The target was a cyclophilin-like domain-containing protein from Chitinophaga, possibly represented here by a single domain.

Target sequence: MSTVTIIAGIPCKPFDRQKAESGAPVISRNALRLVDFYFFNTHDDQPLYGQLQGDYCPRRYTETGKYFTDGSDSEYDLFIMPTTTTMYCSVYLEDGRFITGNTLYETREQAESDLVDGSWVGEVKFNI

Starting nanobody, numbered sequentially along the chain: EVQLVESGGGLVQAGGSLRLSCVASGITISDDPLAWYRQPPGNERDWVATIFDGETYYADSVKGRFTVSRDNAKNTLYLQMNSLEPEDTATYYCWDLDHSIWGQGTLVTVSS

Computed backbone of the complex, before any changes:
């Protein structure tokens, strides 16, 4: 069970290097978006250089996205914002119940091309 | 050139309703995380509501009474405020988290 930090109402998870490098959106505790970052391959206790929106130059962080090396909280600490992905499926009504098709499509148009009479396109959201 | 402009504030009796608007110009806000904050007289700015990635989030003090929404065609963020209480009196600001800009705010006064 991951710890959640609420930033501007958004339930954010601890910073994770792999998720950030894979494109997950990153936000600071004081609600500034991380615009760019880079990890240096050094044995430094602050190998992450990250630039928050509005900064002129990057700030230095621990590998876990903490601004201070002693573990103290900072308004600049970094967190992973939740991301949703929308997929699409066919939906129809049978005996008063909604039934979905078994295929999830990446676009609405794909789902529309596979509809049968009496069905329509539904959306399925995944949190990642 | 980039602006967020709040409107819709005013004086209202307790129990009343208001709808606030925040119109963006110079930027497109259609997928941005957007928030409403409020600053009560003599106090710091408090978070009120956020809309992000198709989800809405609310401060405990406004849940069930306030609804945040957006109209991407009008490049506008809304806050519907129902069952207003004197404690809701504040200047309301919209905030675009991706562009780090605030509007000038719109004053809401709720009288008892």
């Amino acid at each position: 069970m991951s710890t959640v930090t609420i930033i501007a109402g958004i339930p954010c998870k601890p910073f994770d290097r792999q998720k950030a490098e894979s494109g997950a959106p990153v936000i600071s505790r004081n609600a500034l978006r991380l615009v760019d970052f880079y990890f240096f391959n050094t044995h430094d206790d602050q190998p992450l250089y990250g630039q928050l929106q509005g900064d002129y130059c990057p700030r230095r962080y621990t590998e876990t996205g903490k601004y201070f090396t002693d573990g103290s909280d900072s308004e600049y600490d970094l967190f992973i914002m939740p991301t949703t992905t929308t997929m699409y499926c066919s939906v129809y009504l049978e005996d008063g119940r909604f039934i979905t098709g078994n295929t999830l499509y990446e676009t609405r148009e794909q789902a529309e091309s596979d509809l049968v009479d009496g069905s329509w396109v539904g959306e399925v959201k995944f949190n990642i | 050139e980039v602006q967020l402009v709040e409107s819709g504030g005013g004086l209202v009796q307790a129990g009343g309703s208001l709808r606030l608007s925040c119109v963006a110009s110079g930027i497109t806000i259609s997928d941005d995380p957007l928030a409403w904050y409020r600053q009560p007289p003599g106090n710091e700015r408090d978070w009120v509501a956020t809309i992000f990635d198709g989800e809405t989030y609310y401060a405990d003090s406004v849940k069930g009474r306030f609804t945040v929404s957006r109209d991407n065609a009008k490049n506008t963020l809304y806050l519907q405020m129902n069952s207003l209480e004197p404690e809701d009196t504040a200047t309301y600001y919209c905030w675009d988290l991706d562009h780090s800009i605030w509007g000038q705010g719109t004053l809401v006064t709720v009288s008892s």

All structures and outcomes below are a model's predictions, and none has been verified by measurement.

The first mutant combined the nanobody substitutions T50Y and D98R. T50, in CDR2, had hydrogen-bonded to the backbone of target A8 and rested against target I10, while D98, in CDR3, had formed a salt bridge with target R33 and a backbone hydrogen bond to target Q53. Predicted binding was far weaker than for the starting design, which remained the baseline. The mutant could not be placed reliably. Crowding at position 50 or repulsion between the arginines could have been responsible.

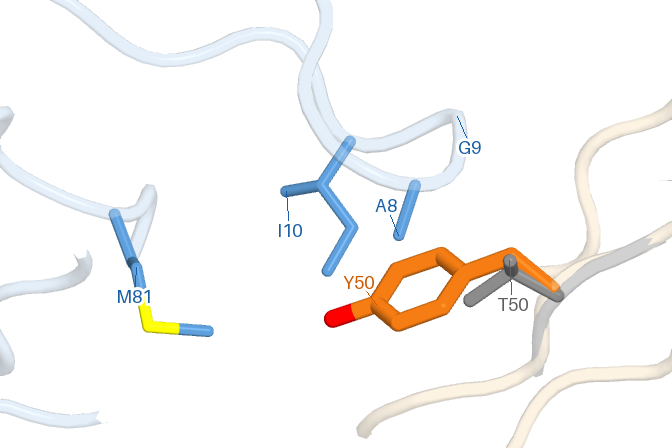
T50Y laid onto the earlier pose near target A8, G9, I10 and M81, with the old side chain gray, the new one orange and target residues blue. Only one of the repeated predictions is pictured each time, with dashes for its possible hydrogen bonds; only those that persist from model to model count as bonds in the text.

Y57F removed the hydroxyl from a CDR2 tyrosine that lay against target G9 and P11. This mutant was predicted to bind more weakly, and its pose was uncertain. The tyrosine's contacts did not explain why the hydroxyl should matter.

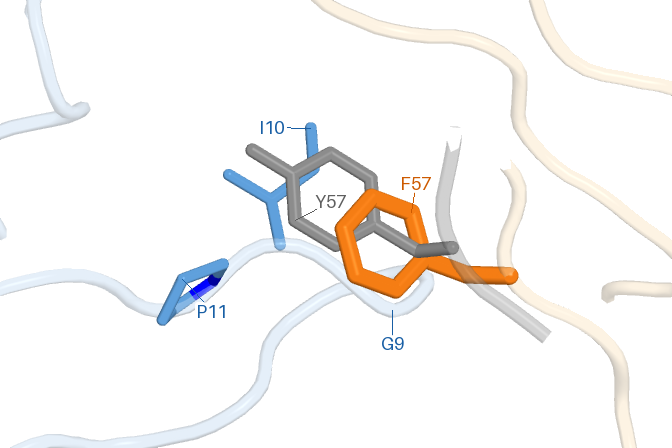
Y57F beside target G9, I10 and P11.

Y57M exchanged the same ring, with its contacts to target G9 and P11, for a flexible chain. Much weaker binding was predicted, and no dependable pose emerged. Methionine may have lacked the flat face needed to cover this stretch of the target.

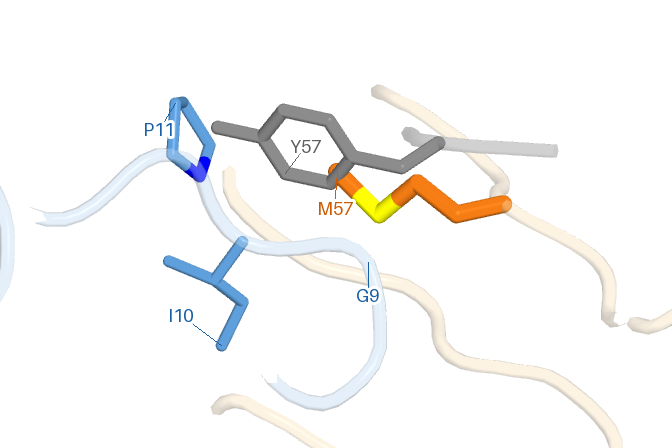
Y57M with target G9, I10 and P11.

T50A and Y57R together altered the residues touching target A8 and I10, and target G9 and P11, respectively. The pair was predicted to bind far more weakly, with no trustworthy placement. Alanine could not supply a side-chain hydrogen bond, and arginine brought charge to a nonpolar patch, but their effects could not be separated.

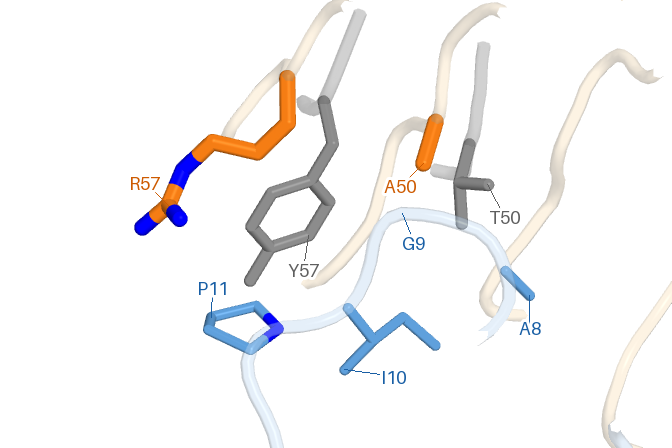
T50A and Y57R near target A8, G9, I10 and P11.

F52N and D53T changed neighbouring CDR2 residues. F52 had packed against target I10 and M81, and D53 had hydrogen-bonded to both the backbone and side chain of target T84. The prediction was for much weaker binding, and the complex was poorly defined. Losing the ring's hydrophobic cover was a plausible cause, as was losing the aspartate's bonds.

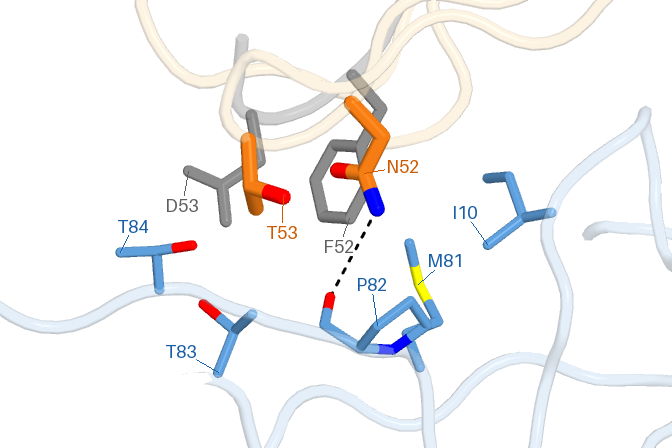
F52N and D53T near target I10, M81, P82, T83 and T84.

P33A replaced a CDR1 proline that sat against target M81. The mutant was predicted to bind more tightly and became the baseline. A33 only grazed M81, but nanobody W95, in CDR3, now met target A31. The smaller, less constrained residue may have let the nanobody settle differently.

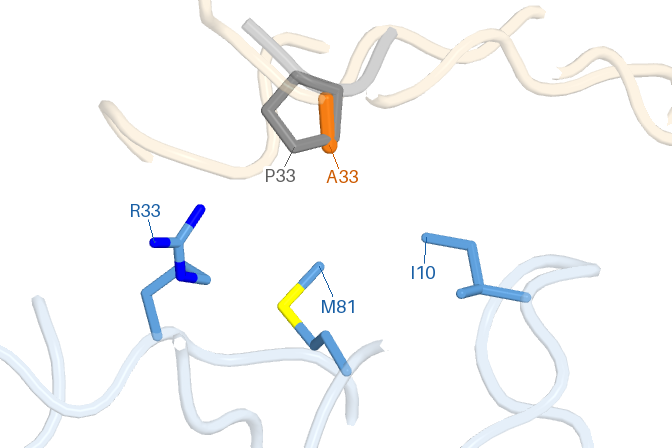
P33A with target I10, R33 and M81.

On this background, T50Y was paired with F52I, changing the threonine bonded to target A8 and the ring lying on target I10 and M81. Predicted binding was far weaker, and the pose could not be established. Tyrosine at position 50 had again accompanied a large loss, though again alongside another substitution that could have contributed.

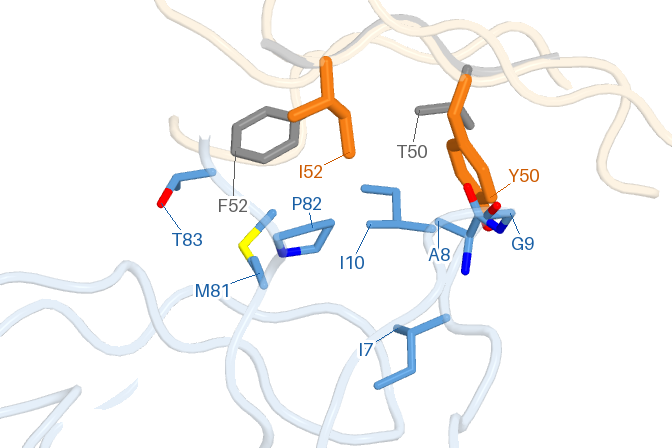
T50Y and F52I laid onto the earlier pose near target A8, G9, I10, M81 and P82.

F52Y added a hydroxyl to the ring that contacted target I10 and M81. Tighter binding was predicted, and the substitution joined P33A in the baseline. Y52 kept that packing, extended it to target P82 and hydrogen-bonded to the P82 backbone, while nanobody W95 lost touch with target A31. The gain probably came from adding a polar anchor without giving up the aromatic surface.

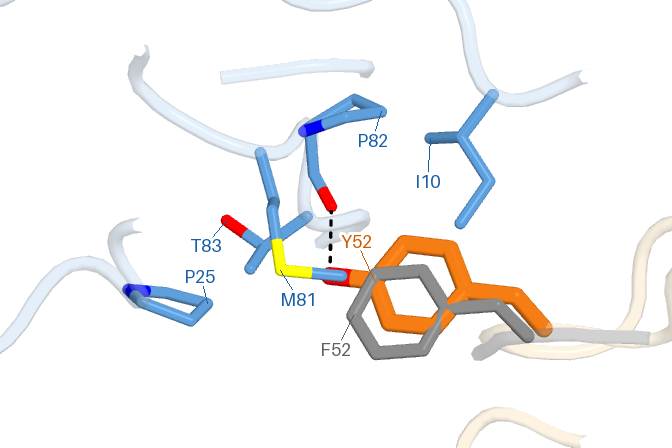
F52Y among target I10, P25, M81, P82 and T83.

D53Y put a ring in place of the aspartate that hydrogen-bonded to target T84. It was predicted to bind more weakly than the baseline. Y53 leaned on target T83 and T84 but made no hydrogen bond to them, suggesting that packing was a poor exchange for polar contact here.

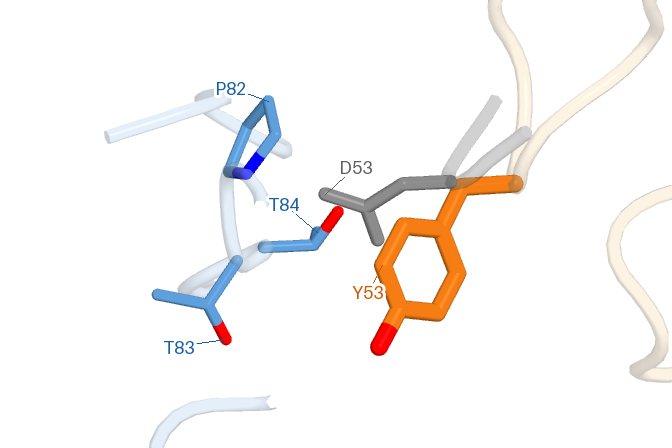
D53Y beside target P82, T83 and T84.

D53N and L97R followed. D53 had bonded to target T84, while L97, in CDR3, only brushed target A8, I10, I27 and R33. This mutant was predicted to bind much more weakly and had no reliable pose. Arginine may have been ill suited to nonpolar surroundings close to target R33, although neutralising D53 could also have mattered.

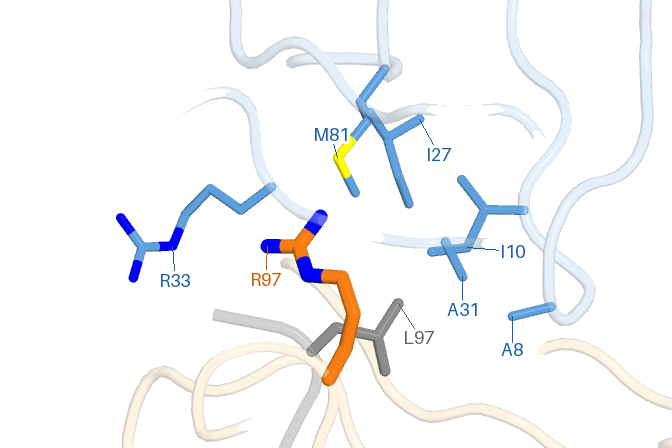
L97R with target A8, I10, I27, A31, R33 and M81.

L97M changed only the leucine that loosely bordered target A8, I10, I27 and R33. Predicted binding was essentially unchanged, and leucine was kept. M97 packed against target A8, I10 and A31, so the site apparently accepted a flexible hydrophobic chain without rewarding the closer contact.

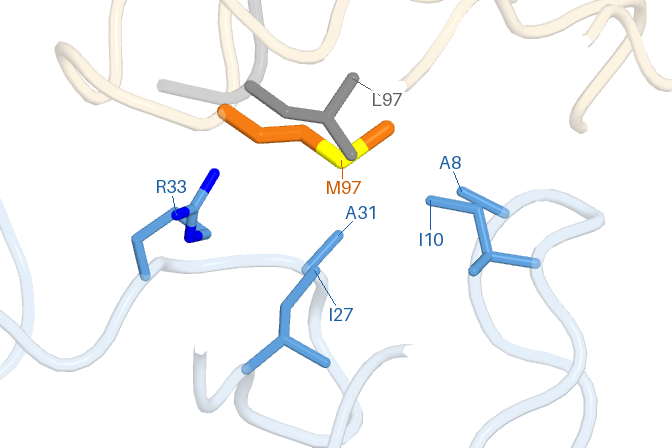
L97M among target A8, I10, I27, A31 and R33.

Y57L replaced the tyrosine that, in this baseline, spanned target G9, I10 and P11. The model predicted weaker binding. L57 retained only the contact with I10, probably because a short, branched chain could not cover the flanking residues.

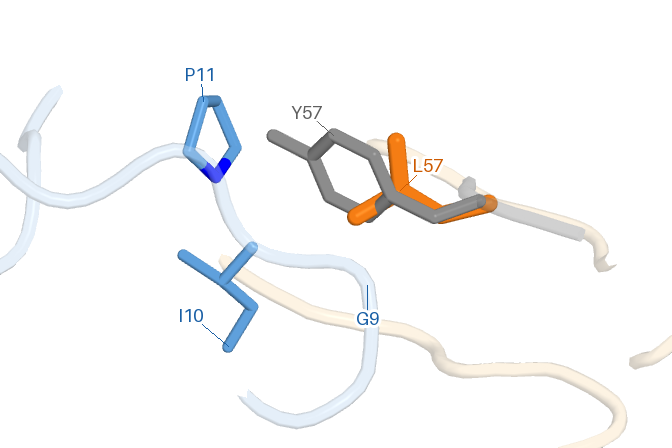
Y57L next to target G9, I10 and P11.

T28N altered a CDR1 residue that had no persistent contact with the target. The mutant was predicted to bind about as tightly as the baseline and was not adopted. N28 also stayed clear of the target, consistent with a position outside the interface.

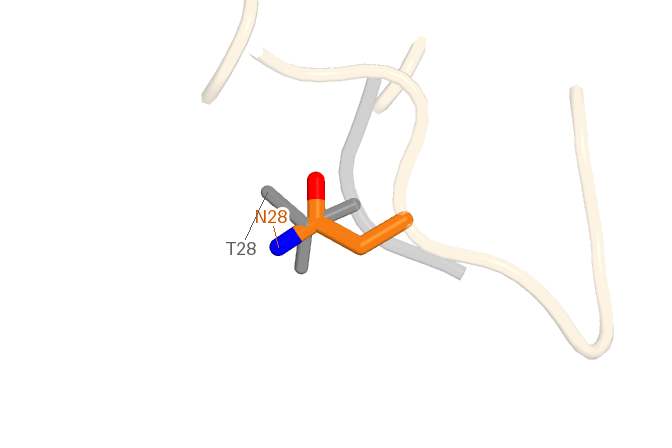
T28N, with no target residue near enough to be drawn.

Y52W was combined with S100N. Y52 had packed against target I10, M81 and P82 and bonded to the P82 backbone, while S100, in CDR3, had touched target Q53. The double mutant was predicted to bind more tightly, and both substitutions entered the baseline. W52 preserved the tyrosine's interactions and also reached target P25, and N100 lay against target L32. Nanobody W95 regained target A31, and nanobody D53 gained packing on target T83 while losing its bond to the T84 side chain. The larger ring, which still offered a hydrogen-bond donor, may have helped, but neither substitution could be credited alone.

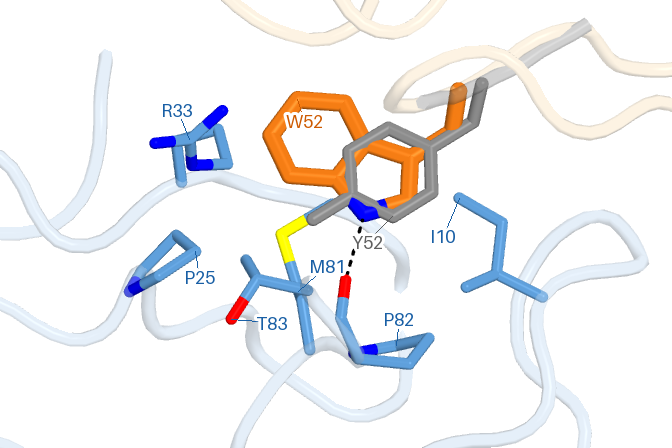
Y52W among target I10, P25, M81, P82 and T83.

W52Y and L97I then changed the tryptophan covering target I10, P25, M81 and P82 and the leucine lightly touching target A8, I27, A31 and R33. Predicted binding stayed about level, so the baseline stood. Y52 lost P25 but kept the bond to P82, and I97 made the same faint contacts as leucine. Nanobody D53 recovered its bond to the side chain of target T84 and left T83. Tyrosine and tryptophan thus seemed comparably suitable, unless L97I masked a difference.

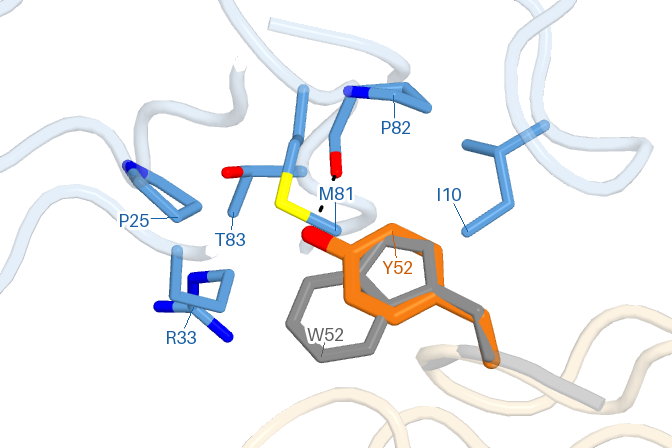
W52Y among target I10, P25, M81, P82 and T83.

Y57G removed the side chain resting on target G9 and P11. Binding was predicted to be far weaker. G57 made no lasting contact, and nanobody W52 exchanged target P25 for P11. This rearrangement apparently could not replace the missing ring, and glycine may also have loosened the backbone.

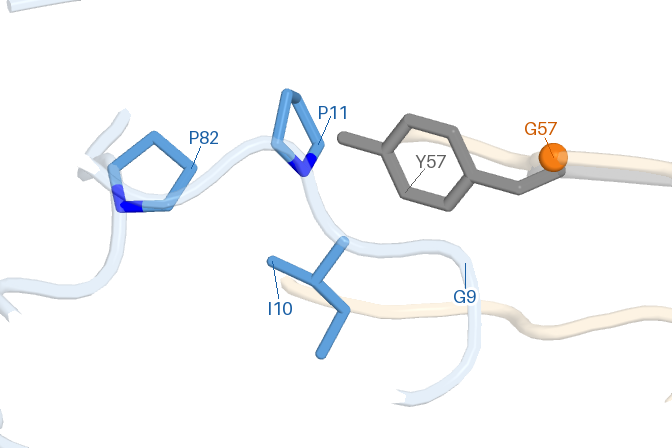
Y57G near target G9, I10, P11 and P82.

T50W placed a large side chain where threonine had bonded to the backbone of target A8 and touched target I10. The mutant was predicted to bind much more weakly, and its position on the target was unresolved. Tryptophan probably could neither fit so near the target backbone nor reproduce the threonine's hydrogen bond.

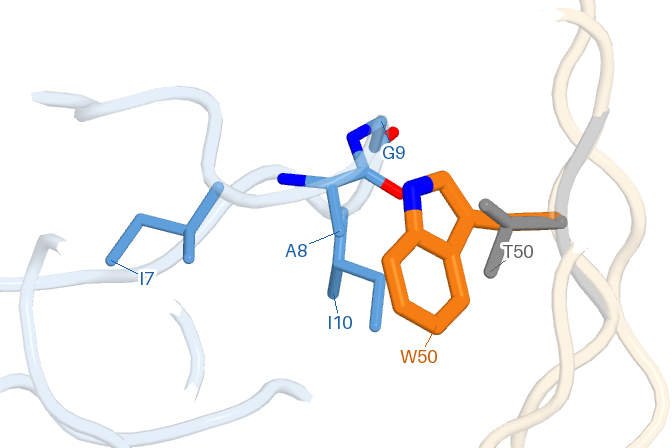
T50W laid onto the earlier pose near target I7, A8, G9 and I10.

L97D introduced a negative charge where leucine skimmed target A8, I27, A31 and R33. A large drop in binding was predicted, with no credible pose. Although R33 offered an opposite charge, the cost of stripping water from a carboxylate among nonpolar residues may have outweighed any attraction.

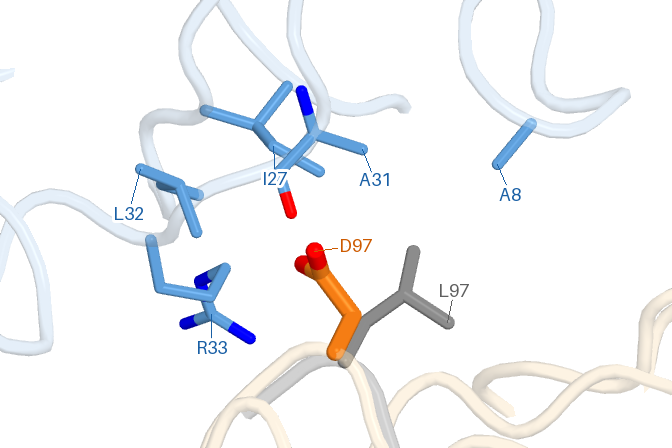
L97D laid onto the earlier pose near target A8, I27, A31, L32 and R33.

L97F substituted an aromatic ring for that same leucine beside target A8, I27, A31 and R33. It was predicted to bind far more weakly. F97 packed against target A8 and I27, nanobody D53 regained its bond to the side chain of target T84, and nanobody N100 touched target Q53. These contacts did not account for the loss, though a rigid ring may have strained a space that tolerated aliphatic chains.

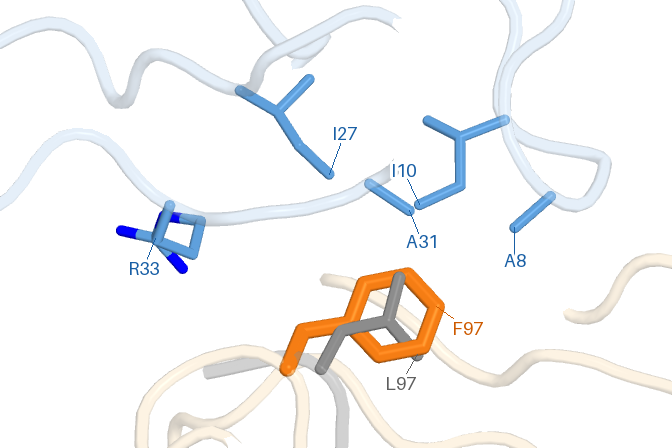
L97F among target A8, I10, I27, A31 and R33.

The best design overall carried P33A, F52W (reached through F52Y) and S100N. It was predicted to bind far more tightly than the starting nanobody, with moderate confidence in the modelled interface.

Final sequence: EVQLVESGGGLVQAGGSLRLSCVASGITISDDALAWYRQPPGNERDWVATIWDGETYYADSVKGRFTVSRDNAKNTLYLQMNSLEPEDTATYYCWDLDHNIWGQGTLVTVSS

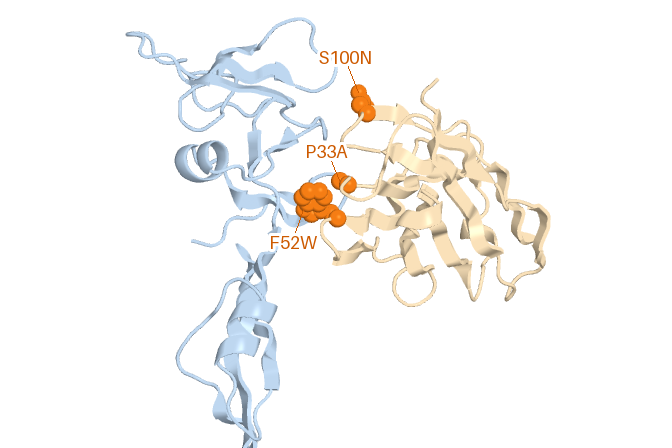
The final complex, with the target pale blue, the nanobody pale orange and side chains differing from the start shown as orange spheres.

The predictions favored a binder that covered target A8 to P11 and M81 to T84, chiefly through CDR2. Nanobody position 52 was best served by an aromatic residue with a hydrogen-bond donor, tyrosine or tryptophan, which could lie on target I10 and M81 and bond to the backbone of P82. Tyrosine was preferred at position 57, over target G9 and P11, even to phenylalanine. The small, polar T50 and the framework residue W47, which was never varied, both bonded to the backbone of target A8. Aspartate was favored at position 53 beside target T84, and alanine over proline at nanobody position 33.

In CDR3, the favored design kept D98 paired with target R33, W95 against target A31 and N100 against target L32, although none was tested in isolation. Position 97 accepted leucine, methionine and apparently isoleucine. The predictions argued against bulk at position 50, replacement of Y57, tyrosine at position 53, and aspartate or phenylalanine at position 97. Arginine at position 97 or 98 was also suspect, though seen only in double mutants. Closer packing did not by itself bring tighter predicted binding.